# Designing an antibody Fv against a Takahashivirus HTH cro/C1-type domain-containing protein

Target sequence: MEHSFCPECYEMRDFNEVFKSDTFNFYGQEIEITSRFLECTICGEEITDPKRIDENFIKAYTKYRNENNLLHSEEIKNIREKKNLSQEEFAEILGCSKRTIQRIETGALQTKEQDKKIRELV

Starting Fv, with the heavy chain (HC) and light chain (LC) each numbered sequentially: VH: QVQLVQSGAEVKKPGSSVKVSCKASGGTFSKLEISWVRQAPGQGLEWMGGILLIFDSTNYAQKFQGRVTITADESTSTAYMELSSLRSEDTAVYYCARVIPPLNNVPLDVVWGQGTMVTVSS VL: QSVLTQPPSVSGAPGQRVTISCTGGNSKIFSGNYVHWYQQLPGAAPKLLIYGGSNRASGVPDRFSGSQSGTSASLAITGLQADDEADYYCQSGDDSTDTEFFGGGTQLTVL

Co-folded model of the target and the binder:
């Protein structure tokens, strides 16, 4: 049971966990997961857990990566570091911005084309 | 409800500087980034820049290059935006947003702070 | 200053469908990048509606939908309700400069 602000009641309330089927579309592929939400014990309003705002996204990304045999973020970072490449140099090789490399290394979902290019460096 | 808590409203004179804080409440200040967006009265949203905290890596909109400085303190889960050489045109509500980059190149502003009104008048 | 062009306003009657366009022309900023959509109710911070061109954010009803093709993106709202009266913004980025842009915003009026 979580204690959080309920936007419908406009008060702090107790919330119960609820689990629901949730569908994401990544690069044209549908990914279905069981997402976790919080439900107000008084009015039934559902919210994303404010302490874990990204948990459902991360679950969906992990499923997409697994289904497509894609590198996980730490594997990508390790490949770059083993090649002694800066994030900027890595971005140049992949044809994207340094910021995009930084986002991918911290969890953002790479494209299949980016994944292929990264694997070709190994 | 409140994931990002911003500092209070400020009234500033032209030529001075303002520094707005944005503290993440609850959870771990993550590998994600914080962006800053402003909105002048009656006008649209304007992206100012952002910081990816784990790398202490900043990007700024060209319009604000040289006047804006974005920093973060991971130990306190707080980001800062400082805007210098203030003019009346800088009167706006300044928002921070917690960014989750779910799909390669374009970040996703999932959680927004409550906004900080900065009024520049003589 | 907005490189993403939105109509300044749109309107519709309750129950109708409206669309809001977002175009970047041939600019590098829009082409090849995903577009996100935000709703801003009067007096509130913006709220994410659509991300990655067509994904609904958590809690967004399925009468909101997004699509994207080439240099154009569209937000569609069906079954229009009075509570949909708000400002709507598209957002995208420019990989070459590591910068992001919002569209100029569209005021939706429900008549």
């Amino acid at each position: 049971m979580e204690h959080s602000f309920c936007p419908e009641c406009y008060e702090m309330r107790d919330f119960n966990e609820v689990f629901k089927s949730d569908t994401f579309n990544f690069y044209g592929q549908e990914i279905e997961i069981t997402s976790r939400f919080l439900e107000c014990t008084i009015c039934g309003e559902e919210i994303t857990d404010p302490k874990r705002i990204d948990e459902n996204f991360i679950k969906a990304y992990t499923k997409y990566r697994n289904e497509n045999n894609l590198l996980h973020s730490e594997e990508i970072k390790n490949i770059r570091e083993k090649k002694n490449l800066s994030q900027e140099e890595f971005a140049e090789i992949l044809g994207c911005s340094k910021r995009t490399i930084q986002r991918i290394e911290t969890g953002a979902l790479q494209t299949k084309e980016q994944d292929k290019k990264i694997r070709e460096l190994v | 409800q409140v994931q990002l808590v911003q500092s209070g409203a400020e009234v500033k004179k032209p030529g001075s500087s303002v520094k707005v804080s944005c503290k993440a409440s609850g959870g771990t200040f993550s590998k994600l980034e914080i962006s800053w967006v402003r909105q002048a009265p009656g006008q649209g949203l304007e992206w100012m820049g952002g910081i990816l905290l784990i790398f202490d890596s900043t990007n700024y909109a060209q319009k604000f290059q040289g006047r804006v400085t974005i920093t973060a303190d991971e130990s306190t889960s707080t980001a800062y935006m400082e805007l210098s050489s203030l003019r009346s045109e800088d009167t706006a509500v300044y928002y921070c947003a917690r960014v989750i980059p779910p799909l390669n190149n374009v970040p996703l502003d999932v959680v927004w702070g409550q906004g900080t009104m900065v009024t520049v008048s003589s | 200053q907005s490189v993403l062009t939105q109509p300044p306003s749109v309107s519709g009657a309750p129950g109708q469908r409206v669309t809001i366009s977002c175009t970047g022309g041939n600019s590098k900023i829009f082409s090849g990048n995903y577009v996100h959509w935000y709703q801003q109710l009067p007096g509130a911070a913006p709220k994410l509606l659509i991300y990655g061109g067509s994904n609904r954010a958590s809690g967004v009803p399925d009468r909101f939908s997004g699509s994207q093709s080439g240099t154009s993106a569209s937000l569609a709202i069906t079954g229009l309700q009075a509570d949909d009266e708000a400002d709507y913004y598209c957002q995208s980025g420019d990989d070459s400069t590591d910068t992001e842009f919002f569209g100029g915003g569209t005021q939706l009026t429900v008549l």

Every structure and outcome here comes from computation, and none from a binding measurement.

## HC F55L + LC D95Y

Problem: Is HC F55L + LC D95Y predicted to damage the interface?

Solution: Yes, predicted binding suffers, and the starting design remains the current lead. HC F55 in CDR-H2 rests against target Q87, Q102 and T106, while LC D95 in CDR-L3 only grazes target S97 and T100. The candidate has no reliable pose. Losing the broad phenyl ring or replacing a small acid with bulky tyrosine could each be responsible.

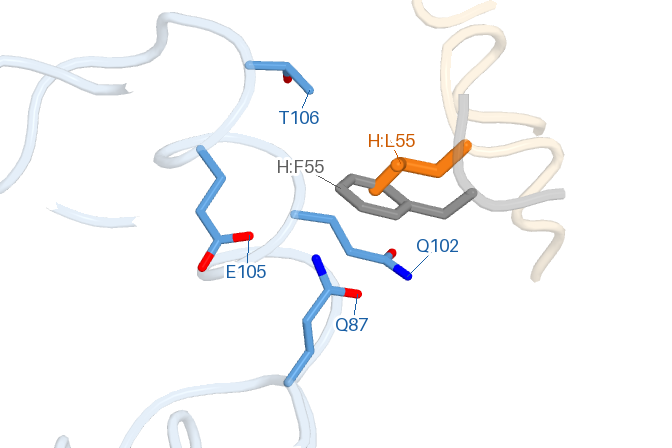
HC F55L beside target Q87, Q102, E105 and T106, with the old side chain in gray, the new one in orange and target residues in blue. Here and below, any dashes link polar atoms that lie close in one sampled model; the text counts only contacts that most of the models share.

## HC E33I

Problem: Good or bad for predicted binding: HC E33I?

Solution: Bad, so the edit is dropped. HC E33 in CDR-H1 forms a salt bridge with target R103. Isoleucine has no charge to offer the arginine, and the candidate cannot be placed on the target with confidence. The missing charge pair is the likely cause.

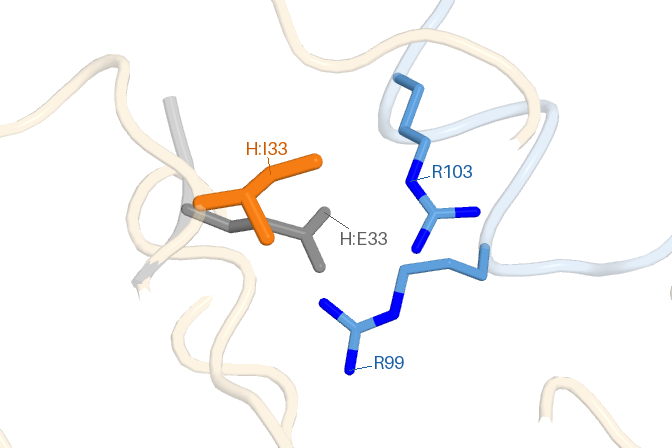
HC E33I, laid onto the current lead's pose, with target R99 and R103.

## HC E33Y

Problem: Is HC E33Y expected to enhance or reduce affinity?

Solution: It is expected to reduce it greatly, and the current lead stands. Tyrosine can form hydrogen bonds, but it cannot reproduce the salt bridge to target R103, and again no dependable pose emerges. The two substitutions together suggest that HC position 33 needs its negative charge.

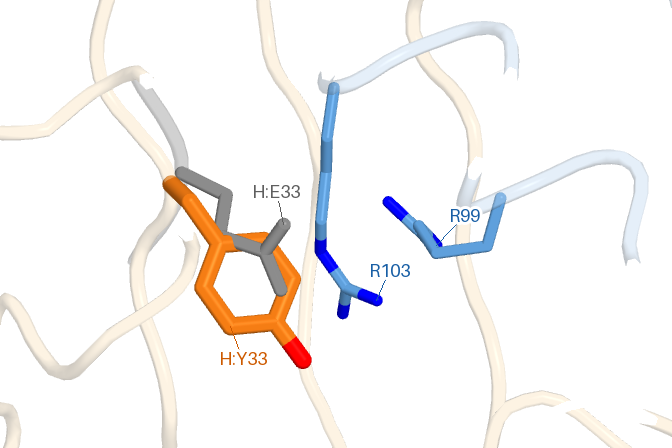
HC E33Y, laid onto the current lead's pose, with target R99 and R103.

## HC I54V

Problem: How would you describe the predicted impact of HC I54V on binding?

Solution: Negligible, most likely, and the edit is not carried forward. HC I54 in CDR-H2 just brushes target T106, whereas valine settles against it. Elsewhere, LC Y51 loses contact with target F57. The position seems to accept either branched hydrophobic side chain.

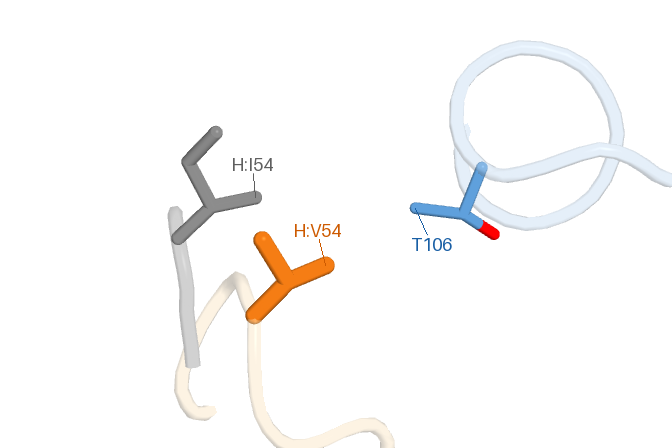
HC I54V next to target T106.

## LC S54D

Problem: Would LC S54D harm the modelled interface?

Solution: Yes, predicted binding suffers, so serine stays. LC S54 in CDR-L2 makes only glancing contact with target N25, and with aspartate the pose becomes uncertain. So light a contact does not explain the loss. One possibility is that the new charge is unwelcome next to LC N55, which hydrogen bonds to the backbone of target N25.

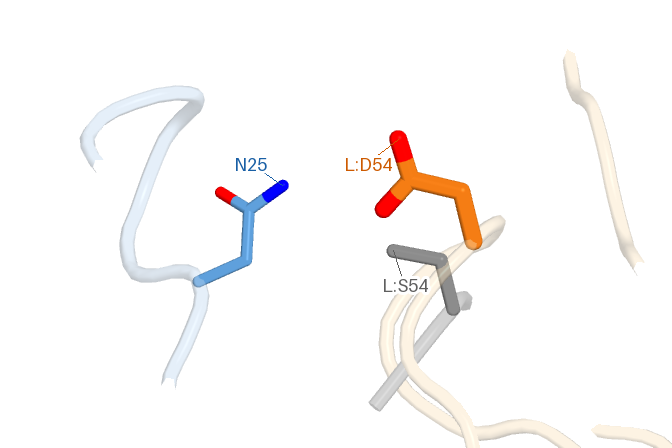
LC S54D next to target N25.

## HC N104I + LC D98F

Problem: Is HC N104I + LC D98F good or bad for predicted binding?

Solution: Very bad, and neither edit is kept. HC N104 in CDR-H3 skims target Y27, R103, L109 and T111. LC D98 in CDR-L3 hydrogen bonds to target S97 and lies against S97 and R99. The candidate yields no trustworthy pose. Both edits replace polar groups with hydrophobic ones near target arginines, which is plausibly costly, but their effects cannot be separated.

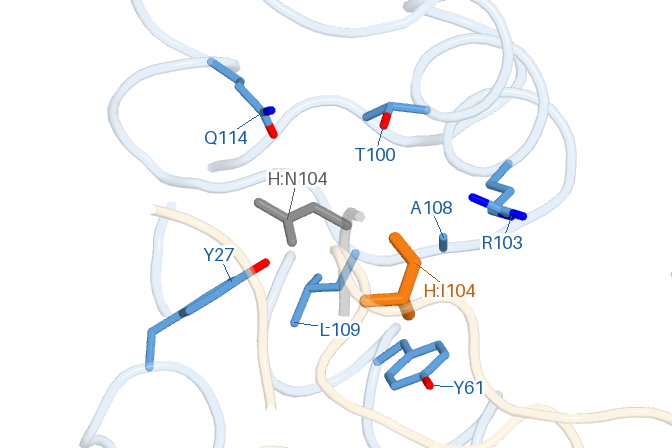
HC N104I, laid onto the current lead's pose, among target Y27, Y61, T100, R103, A108, L109 and Q114.

## HC N104T + LC Y51V

Problem: Should HC N104T + LC Y51V be expected to raise or lower affinity?

Solution: It is expected to lower it, leaving the current lead unchanged. Threonine keeps the lightly engaged HC position 104 polar but adds a branch beside the backbone. LC Y51, a framework residue, leans on target F57, and valine probably lacks the reach to do the same. With no clear pose for the candidate, either edit could be at fault.

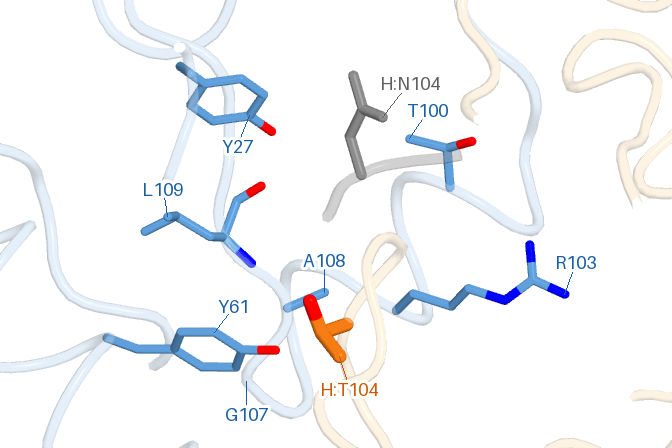
HC N104T, laid onto the current lead's pose, among target Y27, Y61, T100, R103, G107, A108 and L109.

## HC L32R

Problem: What impact is HC L32R predicted to have on binding?

Solution: A positive one, and this candidate becomes the current lead. HC L32 in CDR-H1 has no persistent contact with the target. Arginine, long and positively charged, forms a salt bridge with target D54, and HC N59 also gains a hydrogen bond to target R99. The benefit probably comes from giving an acidic target residue a complementary partner.

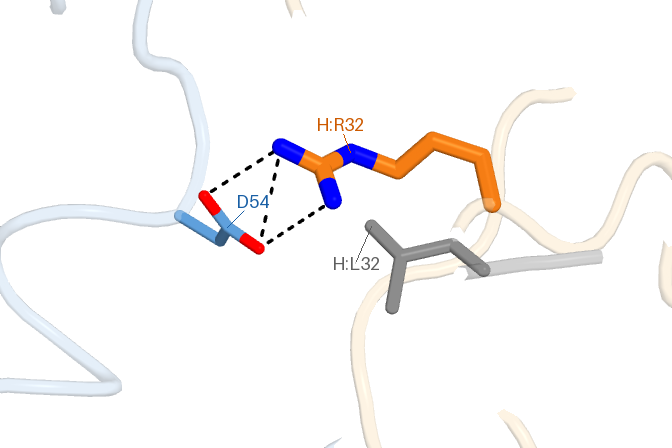
HC L32R with target D54.

## HC P101L + HC L103F

Problem: Does HC P101L + HC L103F weaken predicted binding?

Solution: No, it likely benefits binding, and both CDR-H3 edits join the current lead. HC P101 touches target A108 and makes a backbone hydrogen bond to target Y61. Leucine keeps both and spreads across target D54, F57, Y61 and G107. At HC position 103, phenylalanine meets target F26 just as leucine does. HC Q3 loses contact with target P50.

Fuller coverage of this largely hydrophobic patch is a plausible explanation, although neither edit is tested alone.

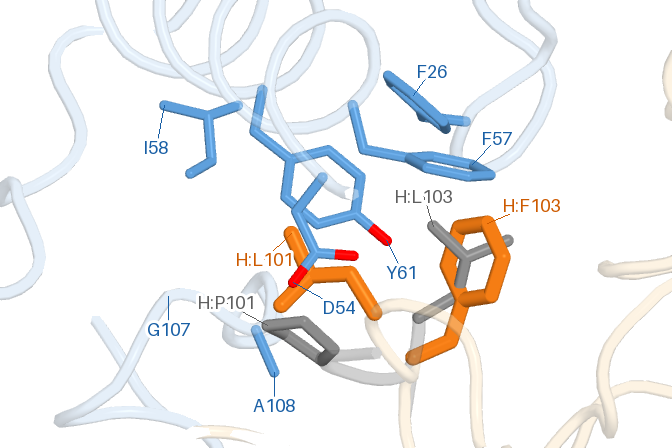
HC P101L + HC L103F with target F26, D54, F57, I58, Y61, G107 and A108.

## HC L52I

Problem: Good or bad for modelled binding: HC L52I?

Solution: Bad, so the current lead keeps leucine. HC L52 in CDR-H2 lies against target R99 and Q102, while isoleucine retains only R99. LC D98 also exchanges its salt bridge with target R103 for a hydrogen bond to target S97, and LC E100 pairs with R103 instead. Moving the side-chain branch may fit these particular neighbours less well, but the mixed gains and losses do not settle the cause.

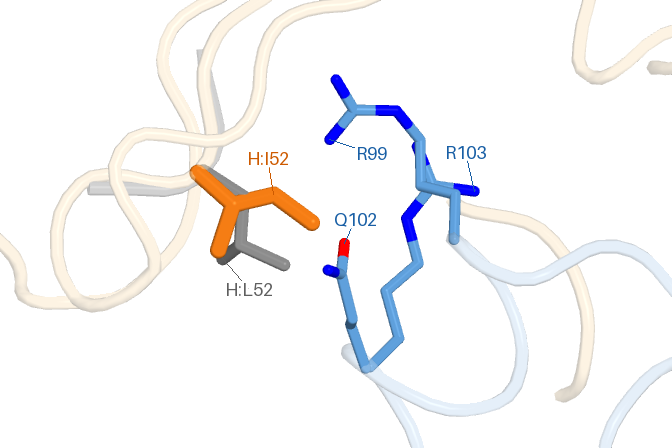
HC L52I with target R99, Q102 and R103.

## HC N104Q

Problem: Is HC N104Q expected to be affinity-enhancing or affinity-reducing?

Solution: It is expected to be strongly reducing, and it is discarded. HC N104 holds no consistent target contact in the current lead, yet lengthening it by one methylene leaves no reliable pose. Contacts do not account for this. Asparagine may help shape CDR-H3, which would also fit the results for the candidates carrying isoleucine or threonine here.

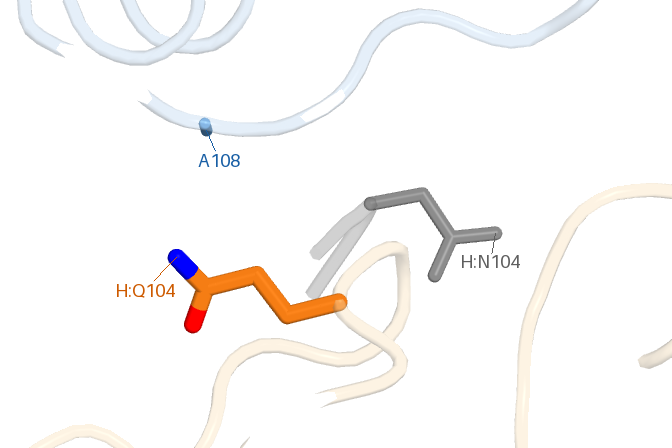
HC N104Q near target A108.

## HC G26I + HC G27W + HC R32N + HC E33Y

Problem: How would you describe the predicted effect of HC G26I + HC G27W + HC R32N + HC E33Y?

Solution: Strongly negative, and none of these CDR-H1 edits is kept. The glycines graze target P50, but their bulky replacements find no stable contact. HC N32 loses the salt bridge to target D54. HC Y33 merely rests on target R99, where glutamate bridges both R99 and R103.

The pose shifts. HC I100, F103 and L108 gain contacts with target I53, A108 and D54, respectively, while HC L52, R98 and I100 part from target Q102, I53 and F57. The lost charge pairs probably matter, given the earlier single edits at HC positions 32 and 33.

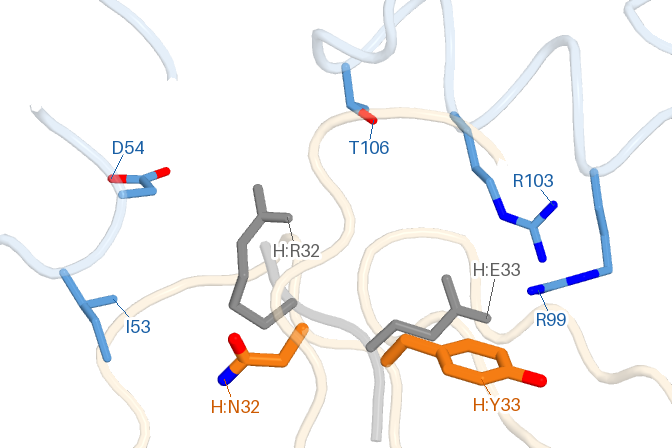
HC E33Y + HC R32N with target I53, D54, R99, R103 and T106.

## HC F55I + HC I100V

Problem: Can you tell whether HC F55I + HC I100V damages the modelled interface?

Solution: Yes, predicted binding suffers badly, and the current lead stands. HC F55 covers target Q102 and T106, and HC I100 in CDR-H3 sits against target F57. Both edits shrink a hydrophobic side chain, and the candidate has no convincing pose. Looser packing at either site, or both, could explain the result.

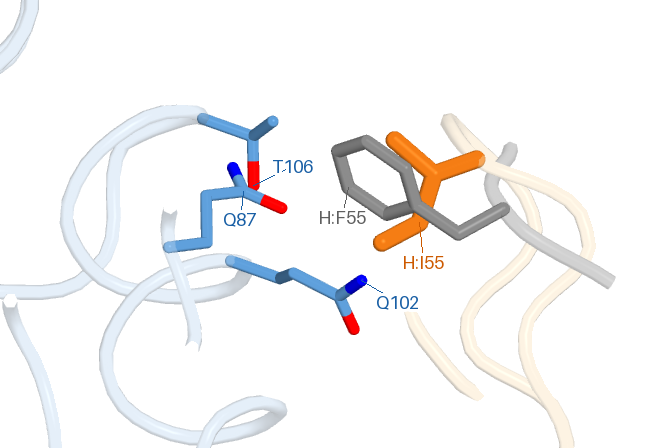
HC F55I with target Q87, Q102 and T106.

## LC Y34E + LC D95Y

Problem: For predicted binding, is LC Y34E + LC D95Y good or bad?

Solution: Very bad, so both edits are dropped. LC Y34 in CDR-L1 lies against target Y27 and hydrogen bonds to its backbone, whereas glutamate makes no lasting contact. LC D95 hydrogen bonds to target T100 in the current lead, but tyrosine only brushes target S97. HC Q3 gains contact with target P50, and HC I100 with target I53 and D54. These gains apparently cannot offset the loosened light chain.

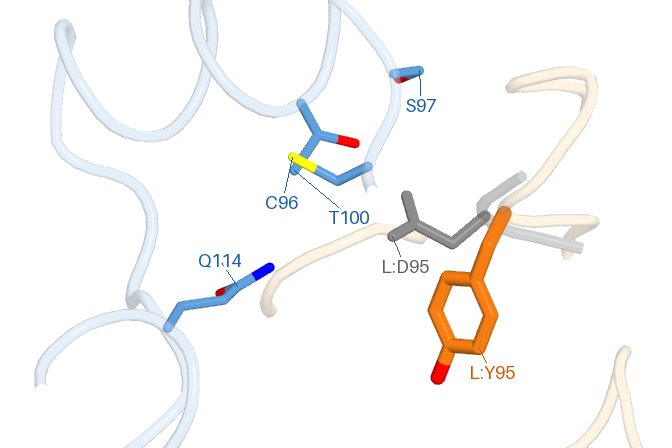
LC D95Y with target C96, S97, T100 and Q114.

## HC L52I + HC F55Y + HC V110D + LC E100H

Problem: Is HC L52I + HC F55Y + HC V110D + LC E100H expected to enhance or reduce affinity?

Solution: It is expected to enhance it, and all four edits enter the current lead. HC Y55 keeps the ring against target Q102 and T106, and adds packing and a hydrogen bond with target Q87. HC I52 holds target R99 and trades Q102 for R103. HC position 110 in CDR-H3 has no regular target contact before or after, while LC H100 in CDR-L3 grazes target R103, which the glutamate no longer engages steadily. HC N105 gains contact with target T100, and HC I54 leaves target T106.

The tyrosine hydroxyl is an appealing explanation, but it is not tested alone. Since HC L52I is unfavorable by itself, its effect either depends on the other edits or is outweighed by them.

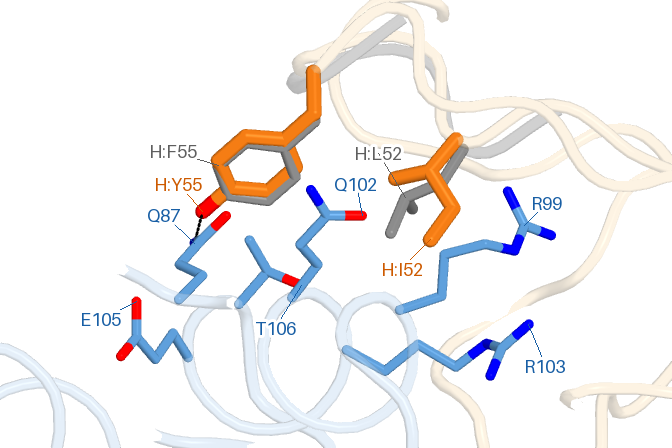
HC F55Y + HC L52I with target Q87, R99, Q102, R103, E105 and T106.

## The final design

This last candidate is the best overall. It carries HC L32R + HC L52I + HC F55Y + HC P101L + HC L103F + HC V110D + LC E100H. It is predicted to bind far better than the starting design, with moderate confidence in the modelled interface.

Final sequence: VH: QVQLVQSGAEVKKPGSSVKVSCKASGGTFSKREISWVRQAPGQGLEWMGGIILIYDSTNYAQKFQGRVTITADESTSTAYMELSSLRSEDTAVYYCARVILPFNNVPLDDVWGQGTMVTVSS VL: QSVLTQPPSVSGAPGQRVTISCTGGNSKIFSGNYVHWYQQLPGAAPKLLIYGGSNRASGVPDRFSGSQSGTSASLAITGLQADDEADYYCQSGDDSTDTHFFGGGTQLTVL

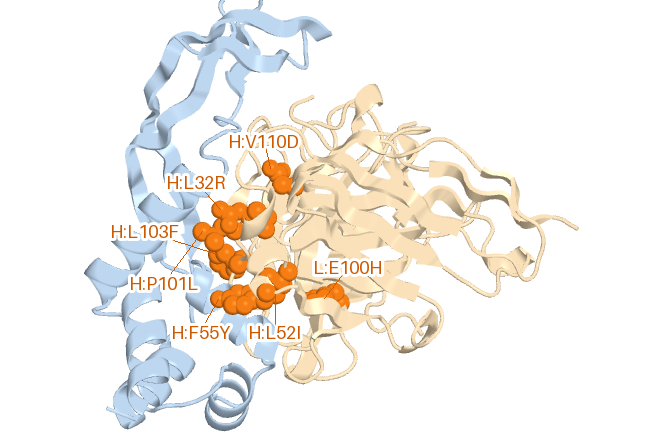
The whole final complex, with the target in pale blue, the binder in pale orange and side chains that differ from the start as orange spheres.

## What this target wants from a binder

The predictions favor complementary charges on two target helices. Target R99 and R103 pair with acids at HC 33 and LC 98, and target D54 pairs with arginine at HC 32. Single edits support both heavy-chain choices.

They also favor generous hydrophobic coverage of target F26, I53, F57, I58, Y61 and A108, supplied mainly by HC I100, L101, P102 and F103, with LC Y51 against target F57. An aromatic ring at HC 55 appears to suit target Q87, Q102 and T106, and tyrosine adds a hydrogen bond. On the light chain, Y34, N55 and D95 provide hydrogen bonds to target Y27, N25 and T100, respectively.

The predictions argue against removing the charge at HC 33, adding an acid at LC 54, or replacing HC N104, even with glutamine. Evidence from combined edits also discourages aliphatic residues at HC 55, smaller or non-aromatic replacements at HC 100, LC 34 and LC 51, and bulky aromatics in place of LC D95 or D98.